# Reading an antibody interface one mutation at a time

The target is an AA1-like domain-containing protein from *Colletotrichum*.

Target sequence: MQFSIATILALSVSTLASPTPQVKPIDPEDIVIFDFSARHQTDGSVDSVGLHLNGHDEQNLYCGQTGDVVLGEKYACGDSKYSFALVKGVYDTWGVRIFHRWGVASGASGYRDIPTYCHGGPLGSTICTLQTVVSLYIDSTQKDW

Starting antibody Fv, with each chain numbered sequentially: VH: EVQLQQSGPVLVKPGASVKISCKASGYTFTYEIIHWVRQSNGKSLEWIGRINAENGKASYKHNFKDKASLTVDKSSSTAYMELHSLTSEDSAVYYCARLLFAYWGQGTTLTVSS VL: QAVVTQESALTTSPGETVTLTCRSSTGAVTTGHLFNWVQEKPDHLFTGLIAGTTVRVPGVPARFSGSLIGDKAALTITGAQTEDEAIYFCALTKGIHSVFGGGTKLTVL

Here is the predicted structure of the unmutated complex.
């Protein structure tokens, strides 16, 4: 059953909208973000980004990347089920998307702009830090994990 | 600094409806969850529901599904709660809160009296 | 439906460490349960202390901390002050729903 109908996965999944898990992911997840920091250069390249989160499955989880941070790329948060991506925010700031995987090809994500205070860093860099606690909720189903 | 400013106290008769506002000052509250909570004279807090300020999607505690209607106006950074078919049991102080109850409005006293 | 339970009252003295607890009727508390701690002072002044079980809200004194202890959420005040006399509520959030405990009246004598 190599391309099987099996599950009809490859061919007719679109016609059977209901076999997938619950539409509401179900218990949508509030994420608390704290200790966010990002450093970028004058050319816009990002040297590092880090944050901590509390979520349904983790407390005090560190999420970060140093060196050659690529905007929009998912980076794992250690060996947890969480990952994150850094993007340009809407209000001339950074934005973060948090992903939570609960199955091989299933999970959800949520987005938030991160309000930061920025100051000068080494070698002309700019360091932007979160001075408060913010929340984000995970409510968007992801297709491509 | 984010502050939540609620509309003033309300006195109404049984059977009326009322709309309470909660205005966030500063940035727009896109991507925020606004929670609504009431405190009755017995000092207990009851969670009523929450609304996603980005998409207007609301969720309610079961016993408030027919009592409360949550909306947002993104252009004014204001969340609203409308309460329907009021009875004296609905007399309470009503609060909005954000960031998982880290920040609270000042409260709106609702009195339902014949 | 979950019922969230707190001590109804606790008494402490200035300088002492006091721990308030919060538990769910539906079982042991785990990292899958987010607890929030809120202080109510006179004139209905509500202030968030702890968000997401462990994260102190900015501006809250460092003597306040949140944790999981055994099967309960805990708010610890290390070195209580007389101004900490208040009612403390916890709220459990799981998914999109939140439930408040009955509150703990803390007296500081």
């Amino acid at each position: 059953m190599q391309f099987s109908i099996a599950t009809i996965l490859a061919l007719s999944v679109s016609t059977l909208a209901s076999p997938t898990p619950q539409v509401k992911p179900i218990d949508p997840e509030d994420i608390v973000i704290f200790d966010f920091s990002a450093r970028h250069q004058t050319d816009g390249s990002v040297d590092s980004v880090g944050l901590h989160l509390n979520g349904h499955d983790e407390q005090n989880l560190y999420c970060g990347q140093t060196g050659d941070v690529v905007l929009g790329e998912k980076y794992a948060c250690g060996d947890s089920k969480y990952s994150f991506a850094l993007v340009k925010g809407v209000y001339d700031t950074w934005g973060v998307r948090i992903f939570h995987r609960w199955g091989v090809a299933s999970g959800a994500s949520g987005y938030r702009d991160i309000p930061t205070y920025c100051h000068g860093g080494p070698l002309g860099s700019t360091i932007c830090t979160l001075q408060t606690v913010v929340s984000l909720y995970i409510d968007s189903t992801q297709k491509d994990w | 600094e984010v502050q939540l400013q609620q509309s003033g106290p309300v006195l109404v008769k049984p059977g009326a409806s009322v709309k309470i506002s909660c205005k966030a000052s500063g940035y727009t509250f896109t991507y925020e969850i606004i929670h609504w909570v009431r405190q009755s004279n017995g000092k207990s807090l009851e969670w009523i529901g929450r609304i996603n300020a980005e998409n207007g999607k609301a969720s309610y505690k079961h016993n408030f599904k027919d009592k409360a209607s949550l909306t947002v106006d993104k252009s004014s950074s204001t969340a609203y709660m409308e309460l329907h078919s009021l009875t004296s049991e609905d007399s309470a102080v009503y609060y909005c809160a954000r960031l998982l109850f880290a920040y609270w409005g000042q409260g709106t006293t609702l009195t339902v009296s014949s | 439906q979950a019922v969230v339970t707190q001590e109804s009252a606790l008494t402490t003295s200035p300088g002492e460490t006091v721990t308030l607890t919060c538990r769910s009727s539906t079982g042991a508390v785990t990292t899958g349960h987010l607890f929030n701690w809120v202080q109510e002072k006179p004139d209905h002044l509500f202030t968030g202390l702890i968000a997401g079980t462990t994260v102190r809200v900015p501006g809250v004194p460092a003597r306040f901390s949140g944790s999981l202890i055994g099967d309960k959420a805990a708010l610890t005040i290390t070195g209580a002050q007389t101004e900490d006399e208040a009612i403390y509520f916890c709220a459990l959030t799981k998914g999109i729903h939140s439930v408040f405990g009955g509150g703990t009246k803390l007296t500081v004598l």

All structures and binding changes described here are a computational model's predictions, and none has been measured.

## 1. What happens when a CDR-L3 glycine gains a side chain?

Light Gly95→Val makes essentially no predicted difference, so the starting design remains the baseline. The glycine only grazes target Asp27, Pro28 and Asp30, whereas valine rests against Asp27. There is evidently room for a small branched group, but a hydrocarbon probably has little to offer a charged carboxylate.

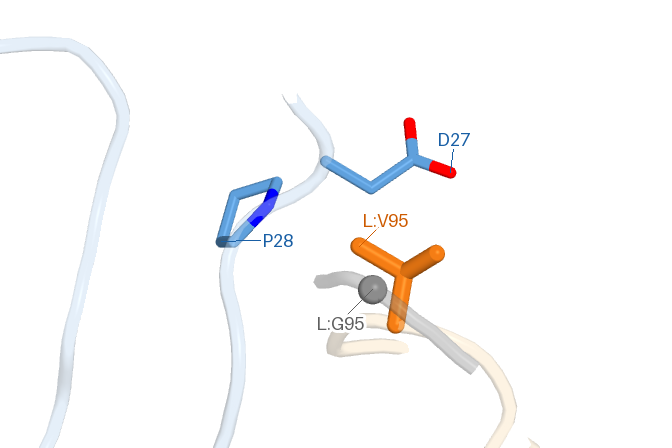
Light Gly95→Val near target Asp27 and Pro28, with the old side chain in gray, the new one in orange and target residues in blue. The close-ups each come from a single predicted structure, whose polar contacts are dashed; the text goes by what most predictions agree on, which may be fewer bonds.

## 2. How does tryptophan fare at heavy position 33?

With heavy Ile33→Trp, the candidate comes out far behind in the prediction and is dropped. In the baseline, this CDR-H1 isoleucine lies against Tyr137, on a target strand. The mutant cannot be placed reliably on the target, so its contacts are unknown. Two aromatic rings can stack well, but the bulky indole may simply not fit where isoleucine does.

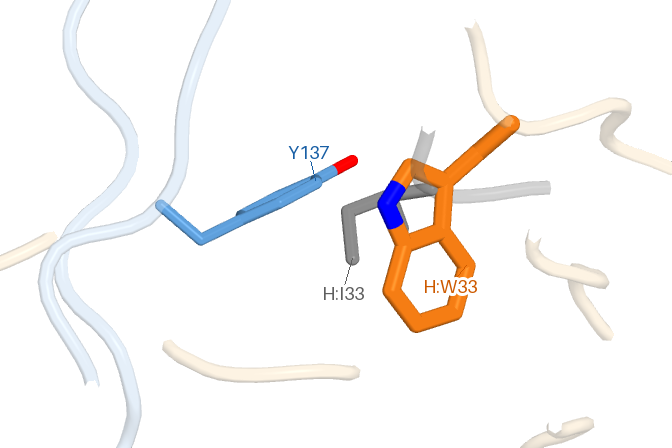
Heavy Ile33→Trp, shown with target Tyr137.

## 3. And what about tryptophan in CDR-H2?

Heavy Asn55→Trp brings a large predicted loss and is not kept. The asparagine makes only glancing contact with Asp139 in a target loop, and the tryptophan version yields no trustworthy complex. So faint a contact does not explain the size of the loss. Crowding or a change in the shape of CDR-H2 could be responsible.

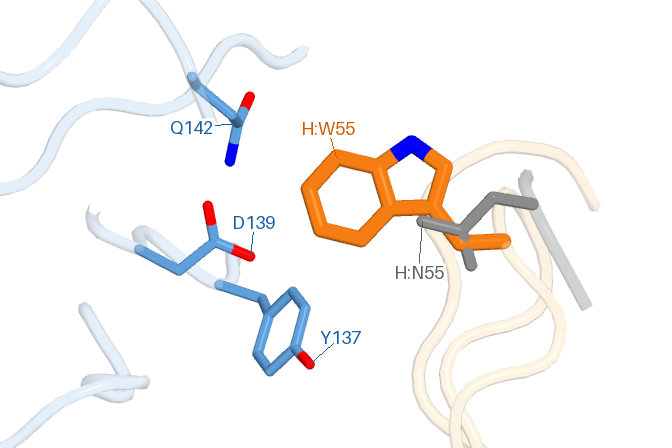
Heavy Asn55→Trp, shown with target Tyr137, Asp139 and Gln142.

## 4. What follows from turning a CDR-H1 acid into an amide?

The heavy Glu32→Gln candidate is expected to be a much weaker binder, and the baseline stands. Glutamate forms a salt bridge with target Arg112. Glutamine has nearly the same shape but no charge, and with it the model finds no dependable binding arrangement. That suggests the negative charge matters in this design, although the broken bridge cannot be singled out as the cause.

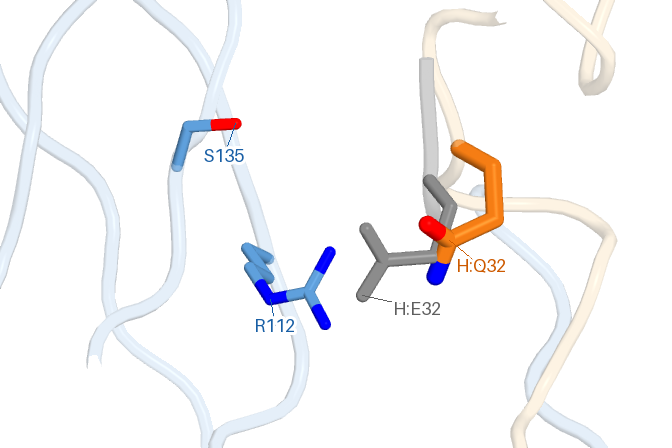
Heavy Glu32→Gln, shown with target Arg112 and Ser135.

## 5. Does exchanging one small polar residue for another matter in CDR-L2?

Light Thr53→Asn gives a predicted gain, and this candidate becomes the baseline. Threonine hardly reaches Gln59 in a target loop, while asparagine forms a hydrogen bond with it. An amide extends farther than threonine's hydroxyl and can both donate and accept, which plausibly suits a glutamine partner.

Other contacts shift too. Heavy Tyr27 now meets target Thr132 and heavy Leu100 meets Ser135, while a backbone hydrogen bond between light Gly32 and target His56 disappears. The benefit may therefore extend beyond the one new bond.

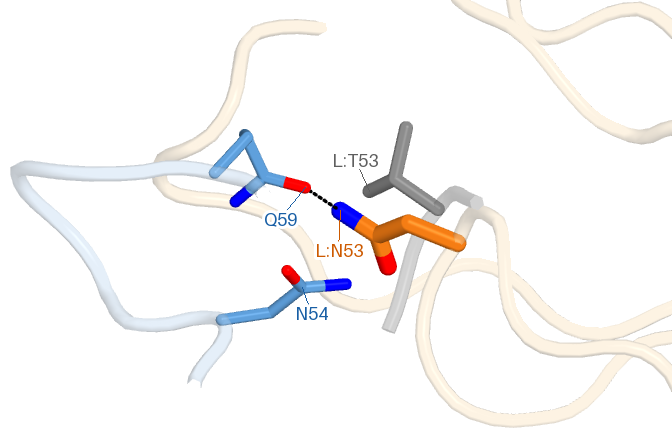
Light Thr53→Asn, shown with target Asn54 and Gln59.

## 6. How does leucine compare with threonine in CDR-L1?

The prediction for light Thr31→Leu is about level with the baseline, which stays in place. Threonine donates a hydrogen bond to the backbone of target His56 and leans on Gln59. Leucine keeps the Gln59 contact but has no hydroxyl for the bond. Either that bond is worth little, or the larger nonpolar surface makes up for it.

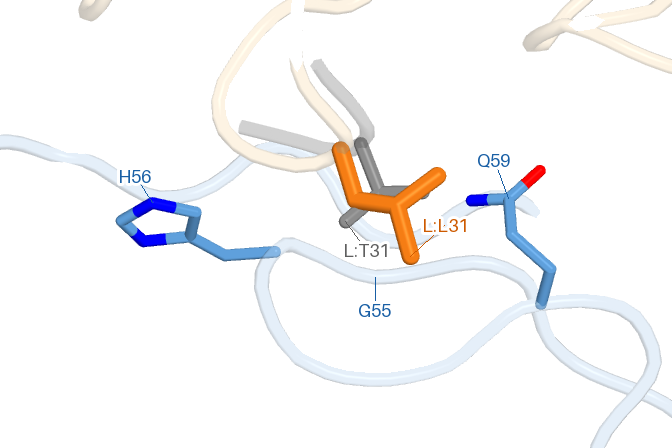
Light Thr31→Leu, shown with target Gly55, His56 and Gln59.

## 7. What does one more carbon do at light position 55?

The predicted effect of light Val55→Ile is negative, so valine stays. Both side chains sit against target Phe34 and Val133, a hydrophobic patch beside CDR-L2, and the extra carbon finds no new partner.

The visible losses are in the heavy chain, where Tyr27 leaves target Pro115 and Thr132, and Thr28 leaves Tyr91. One reading is that valine already fills the space, and that isoleucine nudges the whole antibody into a poorer fit.

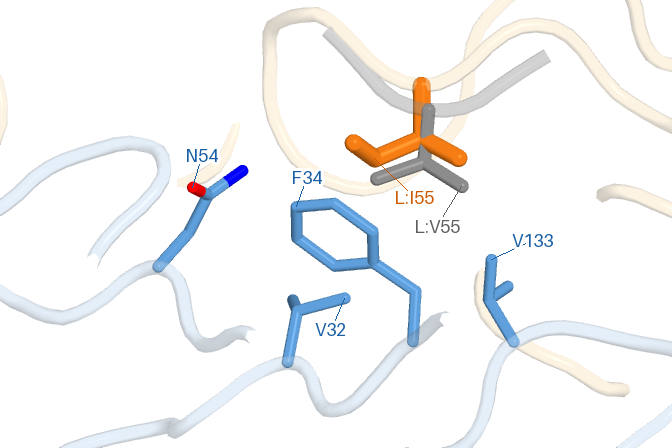
Light Val55→Ile, shown with target Val32, Phe34, Asn54 and Val133.

## 8. What comes of placing a positive charge in CDR-H3?

Heavy Leu100→Arg produces neither a clear gain nor a clear loss in the prediction, and it is not carried forward. Leucine contacts Val32 and Ser135 on target strands. Arginine keeps both and adds a salt bridge with Asp30, while light Leu34 picks up a contact with target Asn54.

The cost of stripping water from a charged group may cancel the reward. Asp30 also has a partner in heavy Arg50 in the starting design, so a second arginine may add little.

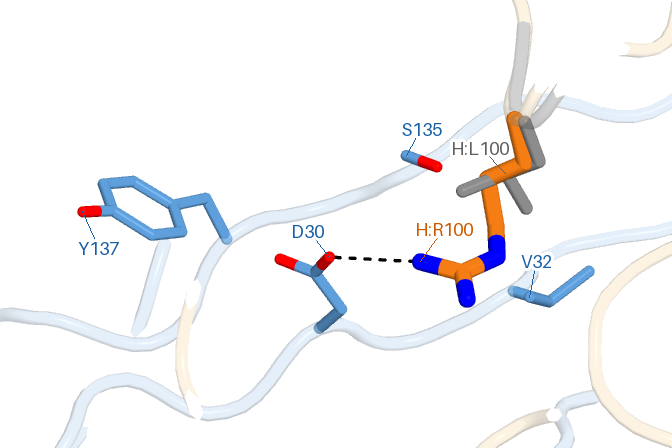
Heavy Leu100→Arg, shown with target Asp30, Val32, Ser135 and Tyr137.

## 9. How does an aromatic ring do at the neighboring position?

Heavy Leu99→Tyr leaves predicted binding roughly unchanged, and leucine is retained. The CDR-H3 leucine rests on target Val134, and tyrosine covers both that residue and Thr132. The position appears to accept either an aliphatic or an aromatic side chain, with no evident reward for the wider footprint.

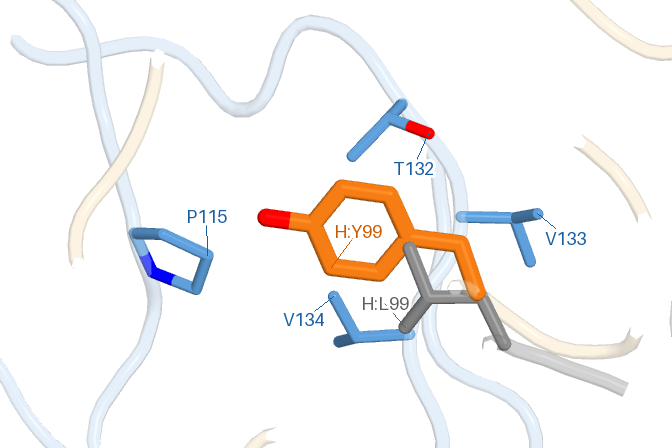
Heavy Leu99→Tyr, shown with target Pro115, Thr132, Val133 and Val134.

## 10. What does arginine do in CDR-L3?

Light Ile96→Arg comes out ahead in the prediction and is adopted as the baseline. Isoleucine touches only target Pro28. Arginine preserves that contact, lies against and hydrogen bonds to Tyr137, and forms a salt bridge with Asp139.

Both parts of the side chain seem useful: the hydrocarbon stem can stand in for isoleucine, while the charged tip reaches polar partners that isoleucine cannot engage.

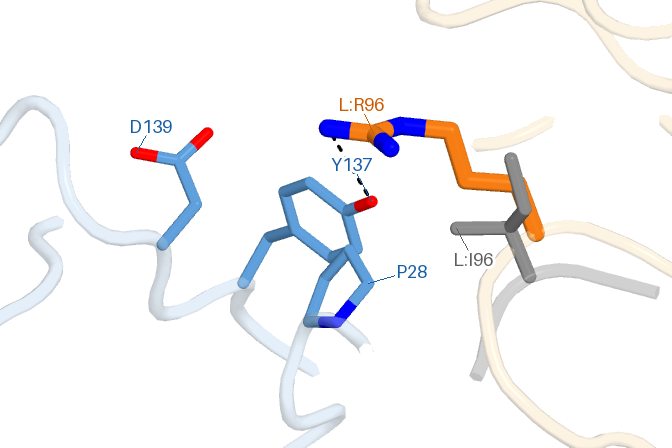
Light Ile96→Arg, shown with target Pro28, Tyr137 and Asp139.

## 11. What happens when a CDR-H1 tyrosine becomes smaller?

With heavy Tyr27→Val, the candidate is expected to be a stronger binder, and it takes over as the baseline. Tyrosine lies against target Pro115 and Thr132, whereas valine has no lasting contact with the target.

The surrounding interface rearranges. Heavy Tyr31 gains a hydrogen bond to target Asp113, heavy Ile33 regains contact with Tyr137, and heavy Leu99 reaches Val133. In exchange, heavy Thr28 loses its hydrogen bond to target Asp92, heavy Thr30 leaves Tyr91, and heavy Glu32 loses its salt bridge with Arg112.

Removing the ring may let the heavy-chain loops settle more comfortably, though the contacts alone do not show why the trade pays. The Glu32 bridge is evidently dispensable in this arrangement, even though the glutamate itself remains.

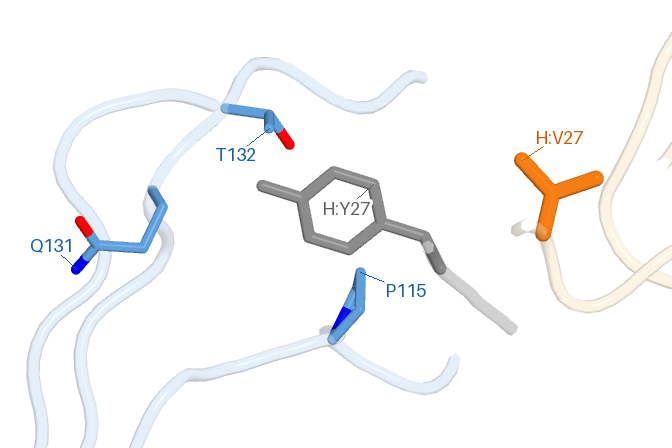
Heavy Tyr27→Val, shown with target Pro115, Gln131 and Thr132.

## 12. How does lysine fare at light position 31?

Light Thr31→Lys has no appreciable predicted effect, so the baseline is unchanged. By now the threonine only skims target His56 and Asp57. Lysine lies against Asp57 without forming a salt bridge, and heavy Arg50 loses both its hydrogen bond and its packing with target Tyr137. Since leucine was also neutral here, this CDR-L1 position looks tolerant and probably contributes little.

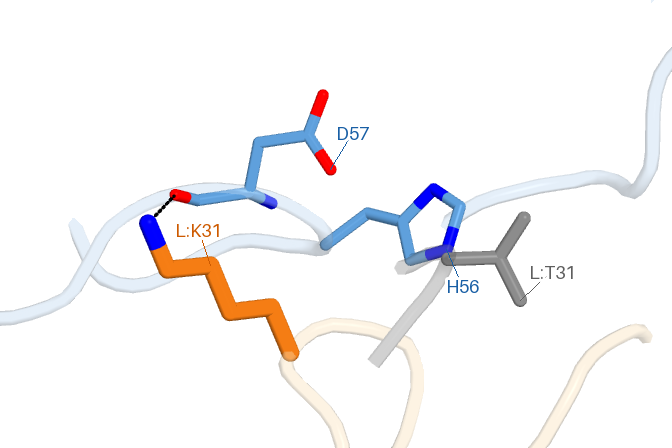
Light Thr31→Lys near target His56 and Asp57, with the previous binder overlaid on the new pose.

## 13. What does glutamine do in place of heavy Tyr31?

The predicted effect of heavy Tyr31→Gln is strongly negative, and the mutation is discarded. The CDR-H1 tyrosine packs against target Tyr91, Tyr111, Arg112 and Asp113, and hydrogen bonds to Asp113. Glutamine still touches Arg112 and Asp113. It hydrogen bonds to both the side chain and backbone of Asp113, and its own backbone bonds to Arg112. Even the salt bridge from heavy Glu32 to Arg112 returns.

What goes missing is the contact with the two target tyrosines. The likely lesson is that a broad ring against this aromatic surface is worth more than extra polar bonds, which must compete with water.

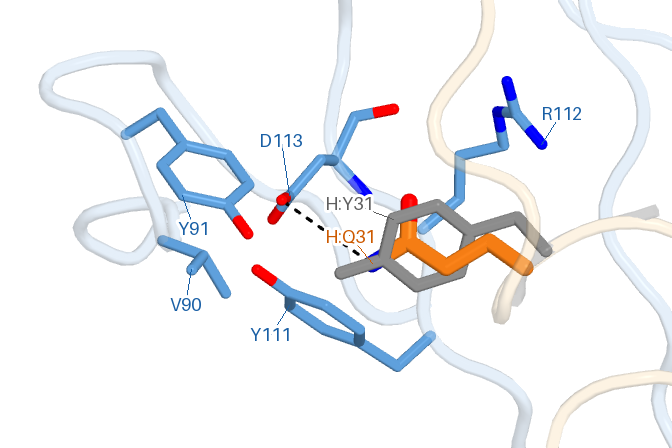
Heavy Tyr31→Gln, shown with target Val90, Tyr91, Tyr111, Arg112 and Asp113.

## 14. How does phenylalanine compare with arginine at light position 96?

Light Arg96→Phe falls far behind in the prediction, so arginine stays. Phenylalanine packs against target Pro28 and Tyr137, but cannot supply arginine's hydrogen bond to Tyr137 or its salt bridge with Asp139. Heavy Ile33 and Arg50 also lose their hold on Tyr137.

New contacts appear without making up the difference: heavy Thr30 touches target Tyr91, heavy Asn52 hydrogen bonds to Tyr137, and heavy Tyr103 to Thr132. With both isoleucine and phenylalanine trailing arginine, this site appears to favor a long, positively charged hydrogen-bond donor.

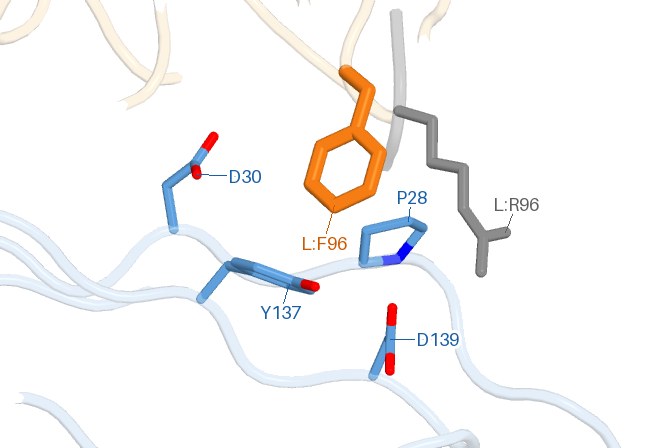
Light Arg96→Phe, shown with target Pro28, Asp30, Tyr137 and Asp139.

## What the predictions favor

The best design combines light Thr53→Asn, light Ile96→Arg and heavy Tyr27→Val. It shows a large predicted gain over the start, and its interface is modelled with confidence.

Final sequence: VH: EVQLQQSGPVLVKPGASVKISCKASGVTFTYEIIHWVRQSNGKSLEWIGRINAENGKASYKHNFKDKASLTVDKSSSTAYMELHSLTSEDSAVYYCARLLFAYWGQGTTLTVSS VL: QAVVTQESALTTSPGETVTLTCRSSTGAVTTGHLFNWVQEKPDHLFTGLIAGNTVRVPGVPARFSGSLIGDKAALTITGAQTEDEAIYFCALTKGRHSVFGGGTKLTVL

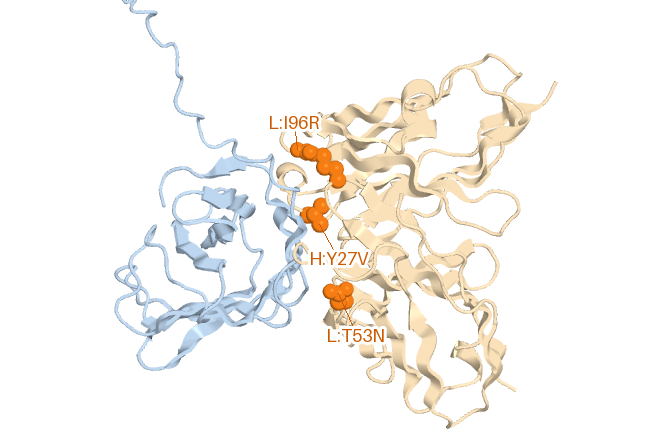
The whole final complex, with the target in pale blue, the binder in pale orange and the side chains that differ from the start as orange spheres.

On the light chain, the predictions favor arginine at 96 for target Tyr137 and Asp139, an amide at 53 for Gln59, and a compact valine at 55 for the patch formed by Val32, Phe34 and Val133. Light Gly52 and Thr54 hydrogen bond to target Asn54, though neither is varied here.

On the heavy chain, they favor tyrosine at 31 against target Tyr91 and Tyr111, isoleucine at 33 against Tyr137, and valine over tyrosine at 27. Heavy Arg50, also untested, pairs with target Asp30 and Tyr137. Heavy Leu99 and Leu100 supply central packing, and the larger replacements tried there bring no predicted advantage. Light 31 and 95 appear similarly tolerant.

The changes to avoid, by these predictions, are tryptophan at heavy 33 or 55, glutamine at heavy 31 or 32, extra bulk at light 55, and a nonpolar residue at light 96. This target seems to reward side chains that match its local shape and chemistry more than those that merely add contacts.